The starting design is a 119-residue nanobody modelled against a YlxR family protein from Clostridia. It sits across a helix and a neighbouring patch of strands and loops, with its framework and CDR2 on the helix and CDR3 on the patch. Every structure and binding outcome described here is computed, and none has been measured.

Target sequence: MSTRRQKRQPLRTCIACREKREQRELLRVTASKDGDVALDSEQKLPGRGAYLCCRHECVAKARKRDLLRRALKCSIPEEIWKDIESAVADVSSLDGESTCSDVSGRDSVANAGSNRP

Starting nanobody: EVQLLESGGGEVQPGGSLRLSCAASGFTSDFNAQSWYRQAPGKQREWVSHIYSNGNTFYAESVKGRFTISRDNAKNTLYLQMSSLRAEDTAVYYCARYDTTPESFRRVWGQGTLVTVKP

Predicted starting complex, target first:
Amino acid sequence: MSTRRQKRQPLRTCIACREKREQRELLRVTASKDGDVALDSEQKLPGRGAYLCCRHECVAKARKRDLLRRALKCSIPEEIWKDIESAVADVSSLDGESTCSDVSGRDSVANAGSNRP
Amino acid sequence: EVQLLESGGGEVQPGGSLRLSCAASGFTSDFNAQSWYRQAPGKQREWVSHIYSNGNTFYAESVKGRFTISRDNAKNTLYLQMSSLRAEDTAVYYCARYDTTPESFRRVWGQGTLVTVKP
């Protein structure tokens, strides 16, 4: 039969723009039963998950409208938002396919632009 | 059983330096972020710094340029190098890390180490 080496991942809906994308193209934020929140960069953590496009527009909307708190039913610490923003800028999954369009590439230690209001 | 133990706190004069350590034990998995937080008397706990498994580091604006987070995976120890200390850096400093099981995850906190910067 056909060779299915590159099976597409399940589709998930971005909570901000409501578009569906492959799960690996999205940021996953997850919460434990005790209200601990993590950016699940490897998509391995258990718990209730919410998904965002790896784009500034979607992250900004989610933050402004408190969409993660509503989806995860717990408060989202400020440092988690900083982690999400870093992931959008950093493109740590850049193996040439990428959702966040890993461009800066190799020496992209995402330590630029650290103080923008 | 997982544990985090901070050390290295103490008294220091303004402009001085300290290095905090956080020894981890009992963790069986790596996770994305290890963190420092602090809590000054009468205030809410605040985030200070993260380091992710990929080595990326991030800092609260109030400490950028003065603090450096690092880790030694062989010793399972997280560090915070603090320089140019100010009175407002006086706080109990906590490290935090995730512990993961098949059914859940949780943030684990140490007991804290006190840093006092004499005004």
């Amino acid at each position: 039969m056909s060779t299915r080496r590159q099976k597409r991942q399940p589709l998930r809906t971005c909570i901000a723009c409501r578009e569906k994308r492959e799960q690996r193209e999205l940021l996953r934020v997850t919460a434990s039963k005790d209200g601990d929140v993590a950016l699940d960069s490897e998509q391995k953590l258990p718990g209730r998950g919410a998904y965002l496009c790896c784009r500034h527009e979607c992250v900004a909307k989610a933050r402004k409208r408190d969409l993660l708190r509503r989806a995860l039913k717990c408060s989202i610490p400020e440092e988690i938002w900083k982690d999400i923003e870093s992931a959008v800028a950093d493109v740590s999954s850049l193996d040439g396919e990428s959702t966040c369009s890993d461009v800066s590439g190799r020496d992209s230690v995402a330590n630029a632009g650290s103080n923008r209001p | 059983e997982v544990q985090l133990l901070e050390s290295g706190g103490g008294e220091v004069q303004p402009g001085g330096s300290l290095r905090l350590s956080c020894a981890a034990s009992g963790f069986t998995s790596d996770f994305n972020a290890q963190s420092w937080y602090r809590q000054a008397p009468g205030k809410q706990r605040e985030w200070v710094s993260h380091i992710y498994s990929n080595g990326n580091t991030f800092y609260a604006e109030s400490v950028k340029g003065r603090f450096t987070i690092s880790r030694d995976n062989a010793k399972n120890t997280l560090y915070l190098q603090m320089s140019s200390l100010r009175a407002e850096d006086t706080a109990v400093y906590y490290c935090a890390r995730y512990d993961t099981t098949p059914e859940s995850f949780r943030r684990v906190w140490g007991q804290g180490t006190l840093v006092t910067v004499k005004p």

Residues are numbered sequentially along each chain, without an antibody numbering scheme. On the helix, the binder's Tyr37 hydrogen-bonds to target Glu79, its His50 and Tyr52 to target Asp83, and its Asn56 to target Asp90. Binder Trp47 lies against target Glu79 and Lys82, and binder Phe58 against target Ser86. In CDR3, Tyr98 bonds to the backbone of target Val37, Thr100 rests on target Leu45, and Phe105 nestles among the target's Thr30, Ala31, Ser32, Asp36, Ala38, Leu45 and Pro46.

Each variant is compared with the parent sequence, meaning the best design up to that point.

## Variant 1: T100V/S104D

T100V/S104D is predicted to strengthen binding. Binder Val100 keeps threonine's contact with target Leu45 but offers a methyl in place of a hydroxyl, a natural match for leucine. Where binder Ser104 only grazed the surface, Asp104 settles against target Ser32 and Lys33 and bonds to the Lys33 backbone, despite the like charge of target Asp34 nearby.

The pose shifts, giving binder Arg107 a salt bridge to target Glu79 and costing binder Asn56 its bond to target Asp90. This comparison cannot divide the credit, and both changes enter the parent sequence.

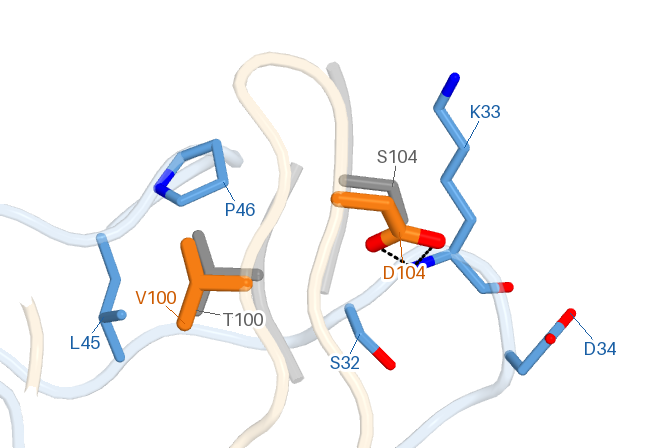
S104D and T100V beside target Ser32, Lys33, Asp34, Leu45 and Pro46, with old side chains gray, new ones orange and target residues blue. In every panel, a dashed line is a polar contact in that particular model; the text follows the consensus of the predictions, so the two can differ.

## Variant 2: D104E

D104E is expected to reduce affinity. Binder Glu104 keeps the charge but, in a shifted pose, loses the backbone bond to target Lys33 and only brushes that residue and Pro46. The extra methylene probably puts the carboxylate out of register, so the parent sequence keeps aspartate.

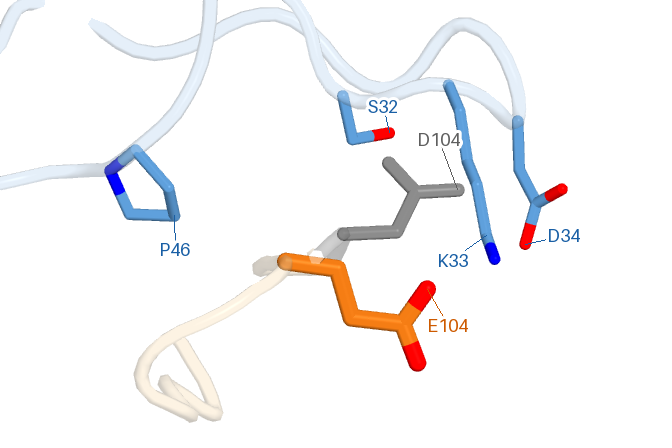
D104E with target Ser32, Lys33, Asp34 and Pro46.

## Variant 3: S53N/P102S/D104W

Together, S53N/P102S/D104W are predicted to boost binding. Binder positions 53 and 102 remain at the fringe, near target Glu42 and Pro46 respectively. Binder Trp104 gives up aspartate's contacts and just skims target Pro46, but it also removes a negative charge beside target Asp34, which may help.

As the pose adjusts, binder Asn32 gains a bond to the backbone of target Leu39, binder Arg107 trades its salt bridge for contact with target Asp36, and binder Phe31 leaves target Leu45. These contacts offer no single clear cause. All three changes are carried forward.

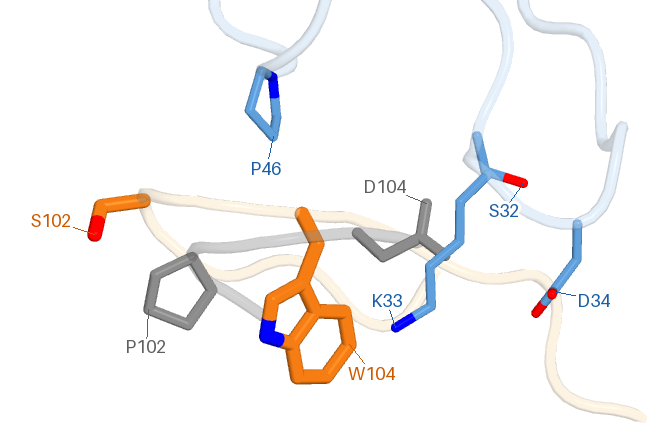
D104W and P102S near target Ser32, Lys33, Asp34 and Pro46.

## Variant 4: N56D

N56D is predicted to weaken binding sharply. Binder Asn56 lies loosely by target Asp90 and Arg106, while Asp56 makes only glancing contact with target Val103, Ser104 and Arg106. The pose moves, adding a bond from the binder's Phe105 backbone to target Ser32 and undoing the packing of binder Arg107 against target Asp36. Repulsion from the acidic helix is a plausible cause, though such light contacts hardly explain so large a loss. The change is dropped.

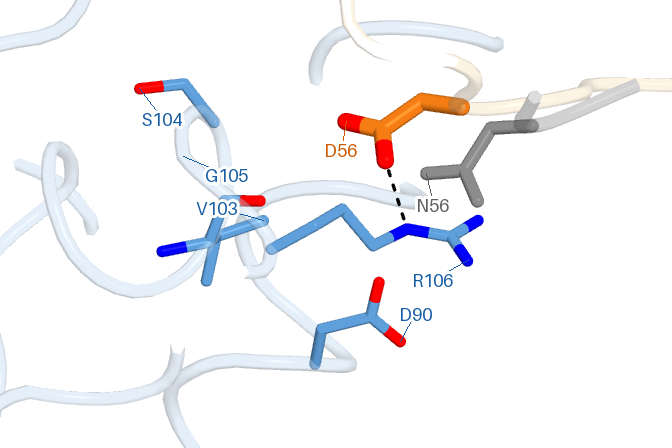
N56D with target Asp90 and Val103 through Arg106.

## Variant 5: H50Y

With H50Y, affinity is expected to fall steeply. In the parent sequence, binder His50 lies against target Glu79, and the larger tyrosine ring may crowd the helix there. The variant cannot be placed reliably on the target, so this is an inference from the parent's contacts. Histidine stays.

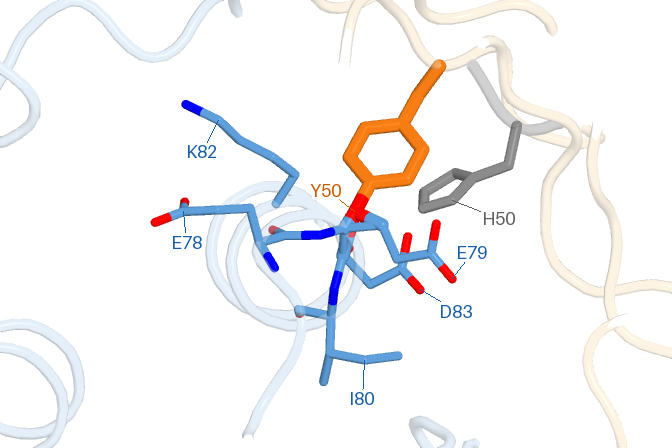
H50Y beside target Glu78, Glu79, Ile80, Lys82 and Asp83.

## Variant 6: N54T/F58N

N54T/F58N is predicted to diminish binding greatly, and it yields no dependable complex. Binder Asn54 scarcely reaches target Gly105, whereas binder Phe58 covers target Asp83 and Ser86. Replacing that broad ring with a small amide looks the likelier cause, but the changes are not separated. Neither is kept.

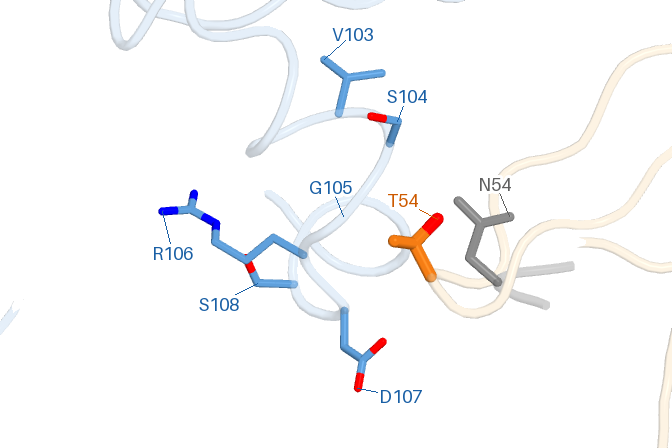
N54T near the target stretch from Val103 to Ser108.

## Variant 7: V100L/T101D/F105Y

The combination V100L/T101D/F105Y is expected to reduce affinity severely. In the parent sequence, binder Val100 meets target Leu45, binder Thr101 grazes target Pro46, and binder Phe105 fits between those residues and the target strands. Extra bulk, a charge and a hydroxyl could each disturb this largely nonpolar patch. With the variant's placement uncertain, the cause stays open, and the set is discarded.

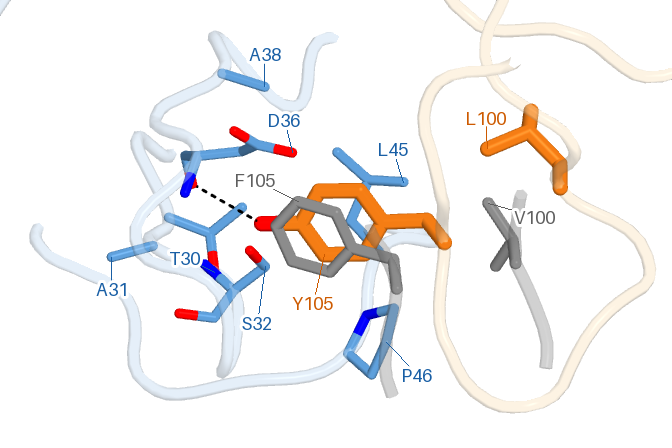
F105Y and V100L among target Thr30, Ala31, Ser32, Asp36, Ala38, Leu45 and Pro46.

## Variant 8: F31Y/Y52N/N56R

F31Y/Y52N/N56R is predicted to weaken binding, and the nanobody docks differently. Binder Tyr31 meets target Lys44 and Leu45, where phenylalanine had no steady partner, and binder Arg56 forms a salt bridge and a backbone hydrogen bond with target Asp102. Binder position 52 leaves target Ser41 and Asp83 for Glu42.

The new contacts look attractive, but they belong to another pose and apparently do not repay what is lost. The parent sequence stands.

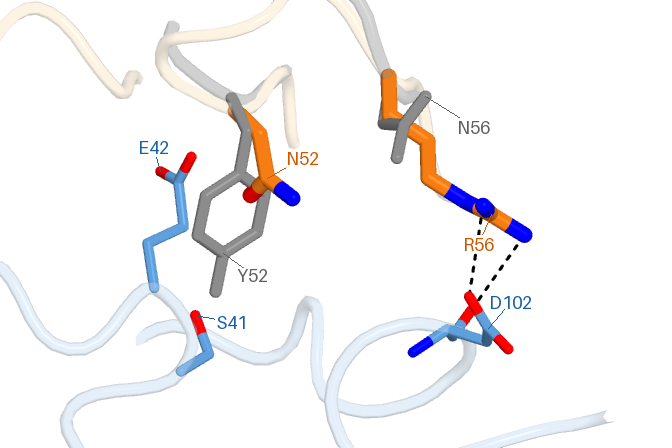
N56R and Y52N with target Ser41, Glu42 and Asp102, the old binder overlaid on the new pose.

## Variant 9: V100T

The reversion V100T is predicted to diminish binding by a wide margin, leaving no trustworthy pose. Valine and threonine are nearly the same shape, so the likely penalty is a hydroxyl set against target Leu45. This isolates one change from the first variant and supports keeping binder Val100, at least in the present background.

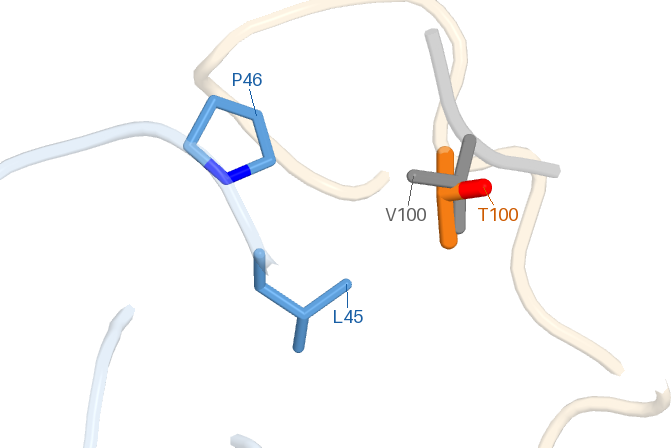
V100T beside target Leu45 and Pro46, the variant overlaid on the parent's pose.

## Variant 10: N54S/F105Y

N54S/F105Y is expected to reduce affinity. The binder adopts another pose, in which its Tyr105 leaves the phenylalanine site for target Val37, Pro77, Glu79 and Ile80, pairing backbones with Val37 and hydrogen-bonding to target Asp83. Binder Ser54 stays marginal, now near target Glu78. The original site may accommodate the added hydroxyl poorly, although N54S could contribute. Neither change is retained.

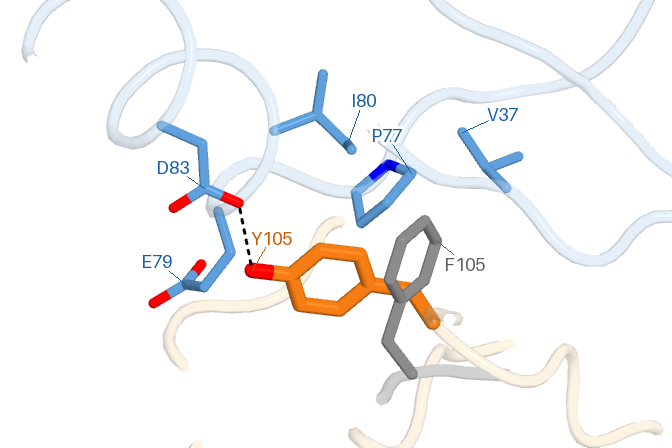
F105Y with target Val37, Pro77, Glu79, Ile80 and Asp83, the old binder overlaid on the new pose.

## Variant 11: N32D/S102N/R107A

N32D/S102N/R107A is predicted to weaken binding drastically, and its position on the target is unresolved. Binder Asn32 bonds to the backbone of target Leu39, a role aspartate could not fill if a donor is needed. Alanine removes the binder Arg107 side chain, a positive charge beside target Asp36. Either seems more consequential than the change at binder Ser102, which hardly meets target Pro46. All three are set aside.

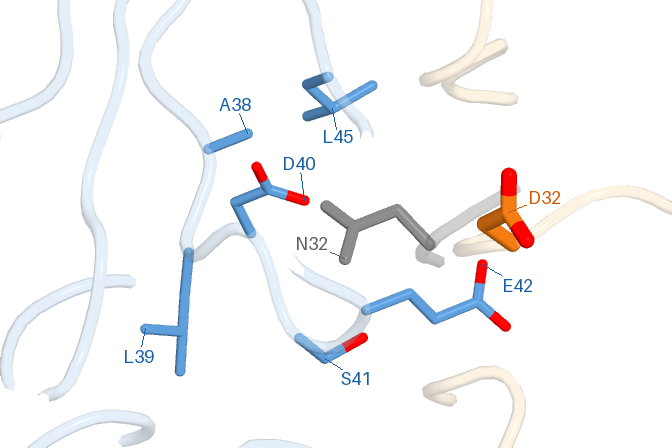
N32D near target Ala38 through Glu42 and Leu45, the variant overlaid on the parent's pose.

## Variant 12: F58Y/F105M

For F58Y/F105M, the prediction is much weaker binding, with no settled arrangement. Tyrosine adds a hydroxyl where binder Phe58 meets target Asp83 and Ser86, and methionine replaces the flat ring of binder Phe105 with a flexible chain. Either could loosen the fit, and both phenylalanines remain.

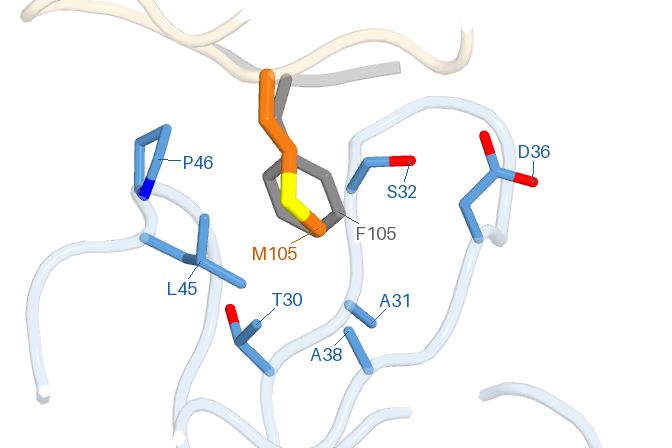
F105M among target Thr30, Ala31, Ser32, Asp36, Ala38, Leu45 and Pro46.

## Variant 13: H50I

H50I is expected to reduce affinity heavily and gives no reliable pose. Isoleucine puts a branched, nonpolar side chain where binder His50 meets target Glu79. Taken with H50Y, this suggests that the site favors a compact polar ring over both a larger aromatic and an aliphatic group. The parent sequence is unchanged.

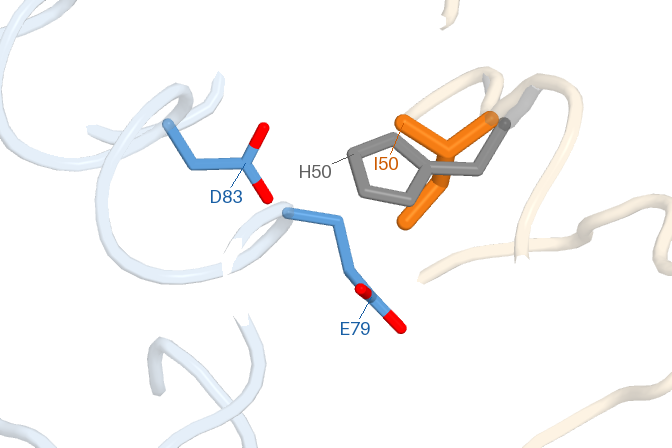
H50I with target Glu79 and Asp83, the variant overlaid on the parent's pose.

## Variant 14: N54H/N56D/W104L

N54H/N56D/W104L is predicted to diminish binding sharply, and no convincing complex emerges. All three binder positions touch the target only lightly in the parent sequence, so contacts explain little. N56D is very unfavorable alone and might suffice here, leaving the other two changes unjudged. None is adopted.

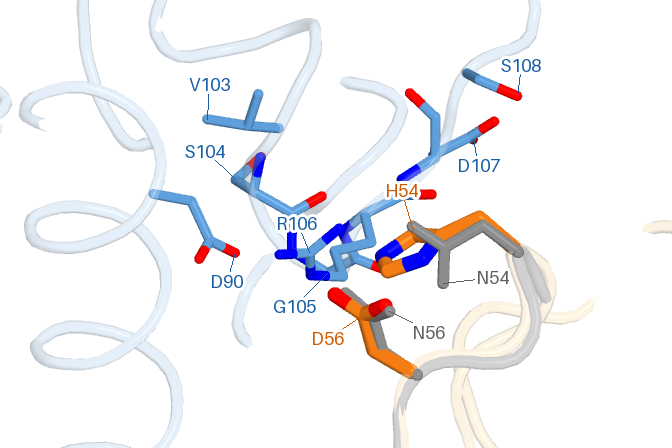
N54H and N56D near target Asp90 and Val103 through Ser108, the variant overlaid on the parent's pose.

## Variant 15: Y52L/N53I/F105M

A large drop in affinity is expected from Y52L/N53I/F105M, whose docking is uncertain. Leucine cannot reproduce the hydrogen bond from binder Tyr52 to target Asp83, isoleucine brings a greasy group near target Glu42, and methionine again removes the binder's Phe105 ring. Any of these could contribute, and the parent sequence is retained.

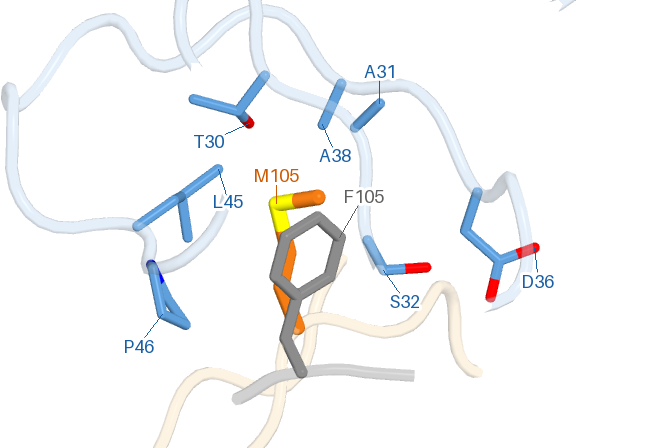
F105M with target Thr30 through Ser32, Asp36, Ala38, Leu45 and Pro46.

## Variant 16: W104F/F105I

W104F/F105I is predicted to weaken binding greatly, with no well-defined pose. Binder Trp104 is peripheral while Phe105 is closely surrounded, so suspicion falls on branched isoleucine failing to match the ring's shape. Position 105 is never changed alone, which keeps that reading tentative. Both changes are rejected.

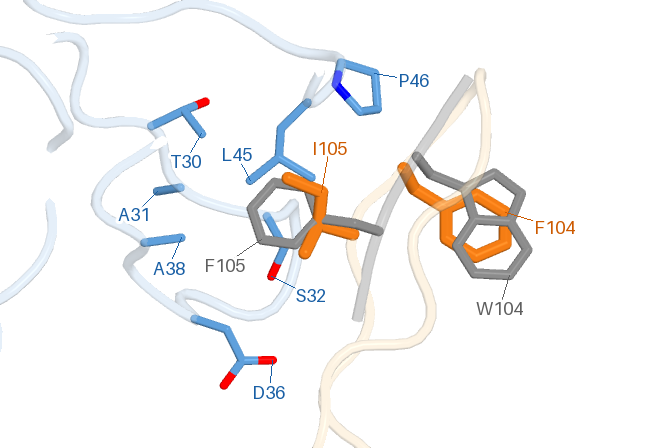
F105I and W104F near target Thr30 through Ser32, Asp36, Ala38, Leu45 and Pro46, the variant overlaid on the parent's pose.

## Variant 17: Y52N

Y52N on its own is predicted to boost binding greatly. Binder Asn52 gives up tyrosine's contact with target Ser41 but still touches and hydrogen-bonds to target Asp83. In the shifted pose, binder Phe31 lies against target Ala38 and Leu45, and binder Ser35 bonds to target Glu79. Binder Asn32 loses its bond to target Leu39, and binder Phe105 lets go of target Leu45.

The shorter donor probably lets the nanobody seat itself better while still holding the helix. The same change is part of the eighth variant, where its companions evidently mask the benefit. It is carried forward.

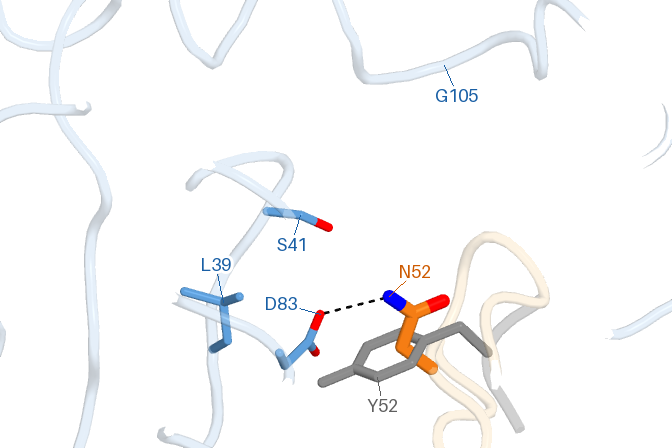
Y52N with target Leu39, Ser41, Asp83 and Gly105.

## The best design and what the target wants

The best design overall carries Y52N/S53N/T100V/P102S/S104W relative to the start. It is predicted to bind far more strongly, with a confidently modelled interface.

Final nanobody: EVQLLESGGGEVQPGGSLRLSCAASGFTSDFNAQSWYRQAPGKQREWVSHINNNGNTFYAESVKGRFTISRDNAKNTLYLQMSSLRAEDTAVYYCARYDVTSEWFRRVWGQGTLVTVKP

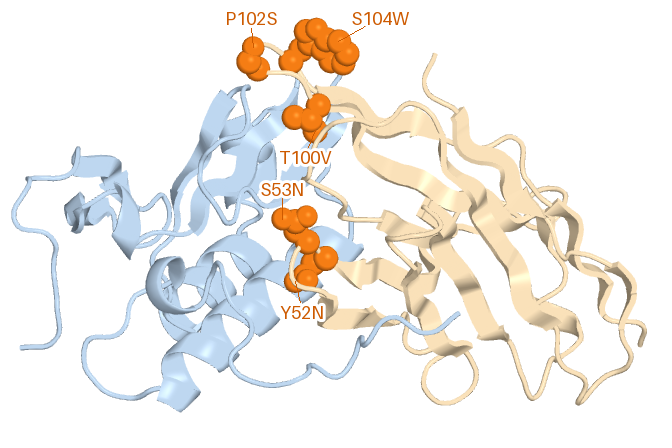
The whole final complex, with the target pale blue, the binder pale orange and side chains that differ from the start as orange spheres.

Along the acidic helix, the predictions favor hydrogen-bond donors flanked by aromatic rings. Binder Ser35 and Tyr37 bond to target Glu79, with binder His50 alongside, and a short amide at binder position 52 suits target Asp83 better than tyrosine does. The binder's Trp47 and Phe58 cover the helix from target Glu78 to Ser86, while its Arg107 links the two surfaces through a salt bridge to target Glu79 and a backbone bond to target Asp36.

On the strands and loop, they favor closely fitted nonpolar groups: binder Val100 on target Leu45, binder Phe31 on target Ala38 and Leu45, and binder Phe105 between the strands and target Pro46. Binder Tyr98 adds a bond to the target Val37 backbone, though like the binder's Ser35, Tyr37 and Trp47 it is never varied.

The clearest things to avoid in the binder are aspartate at 56, threonine at 100, and tyrosine or isoleucine at 50. Glutamate at 104 fares worse than aspartate, and every variant that replaces Phe58 or Phe105 loses ground, although always alongside other changes. Overall, the predictions favor refining this pose over collecting new contacts in a different one.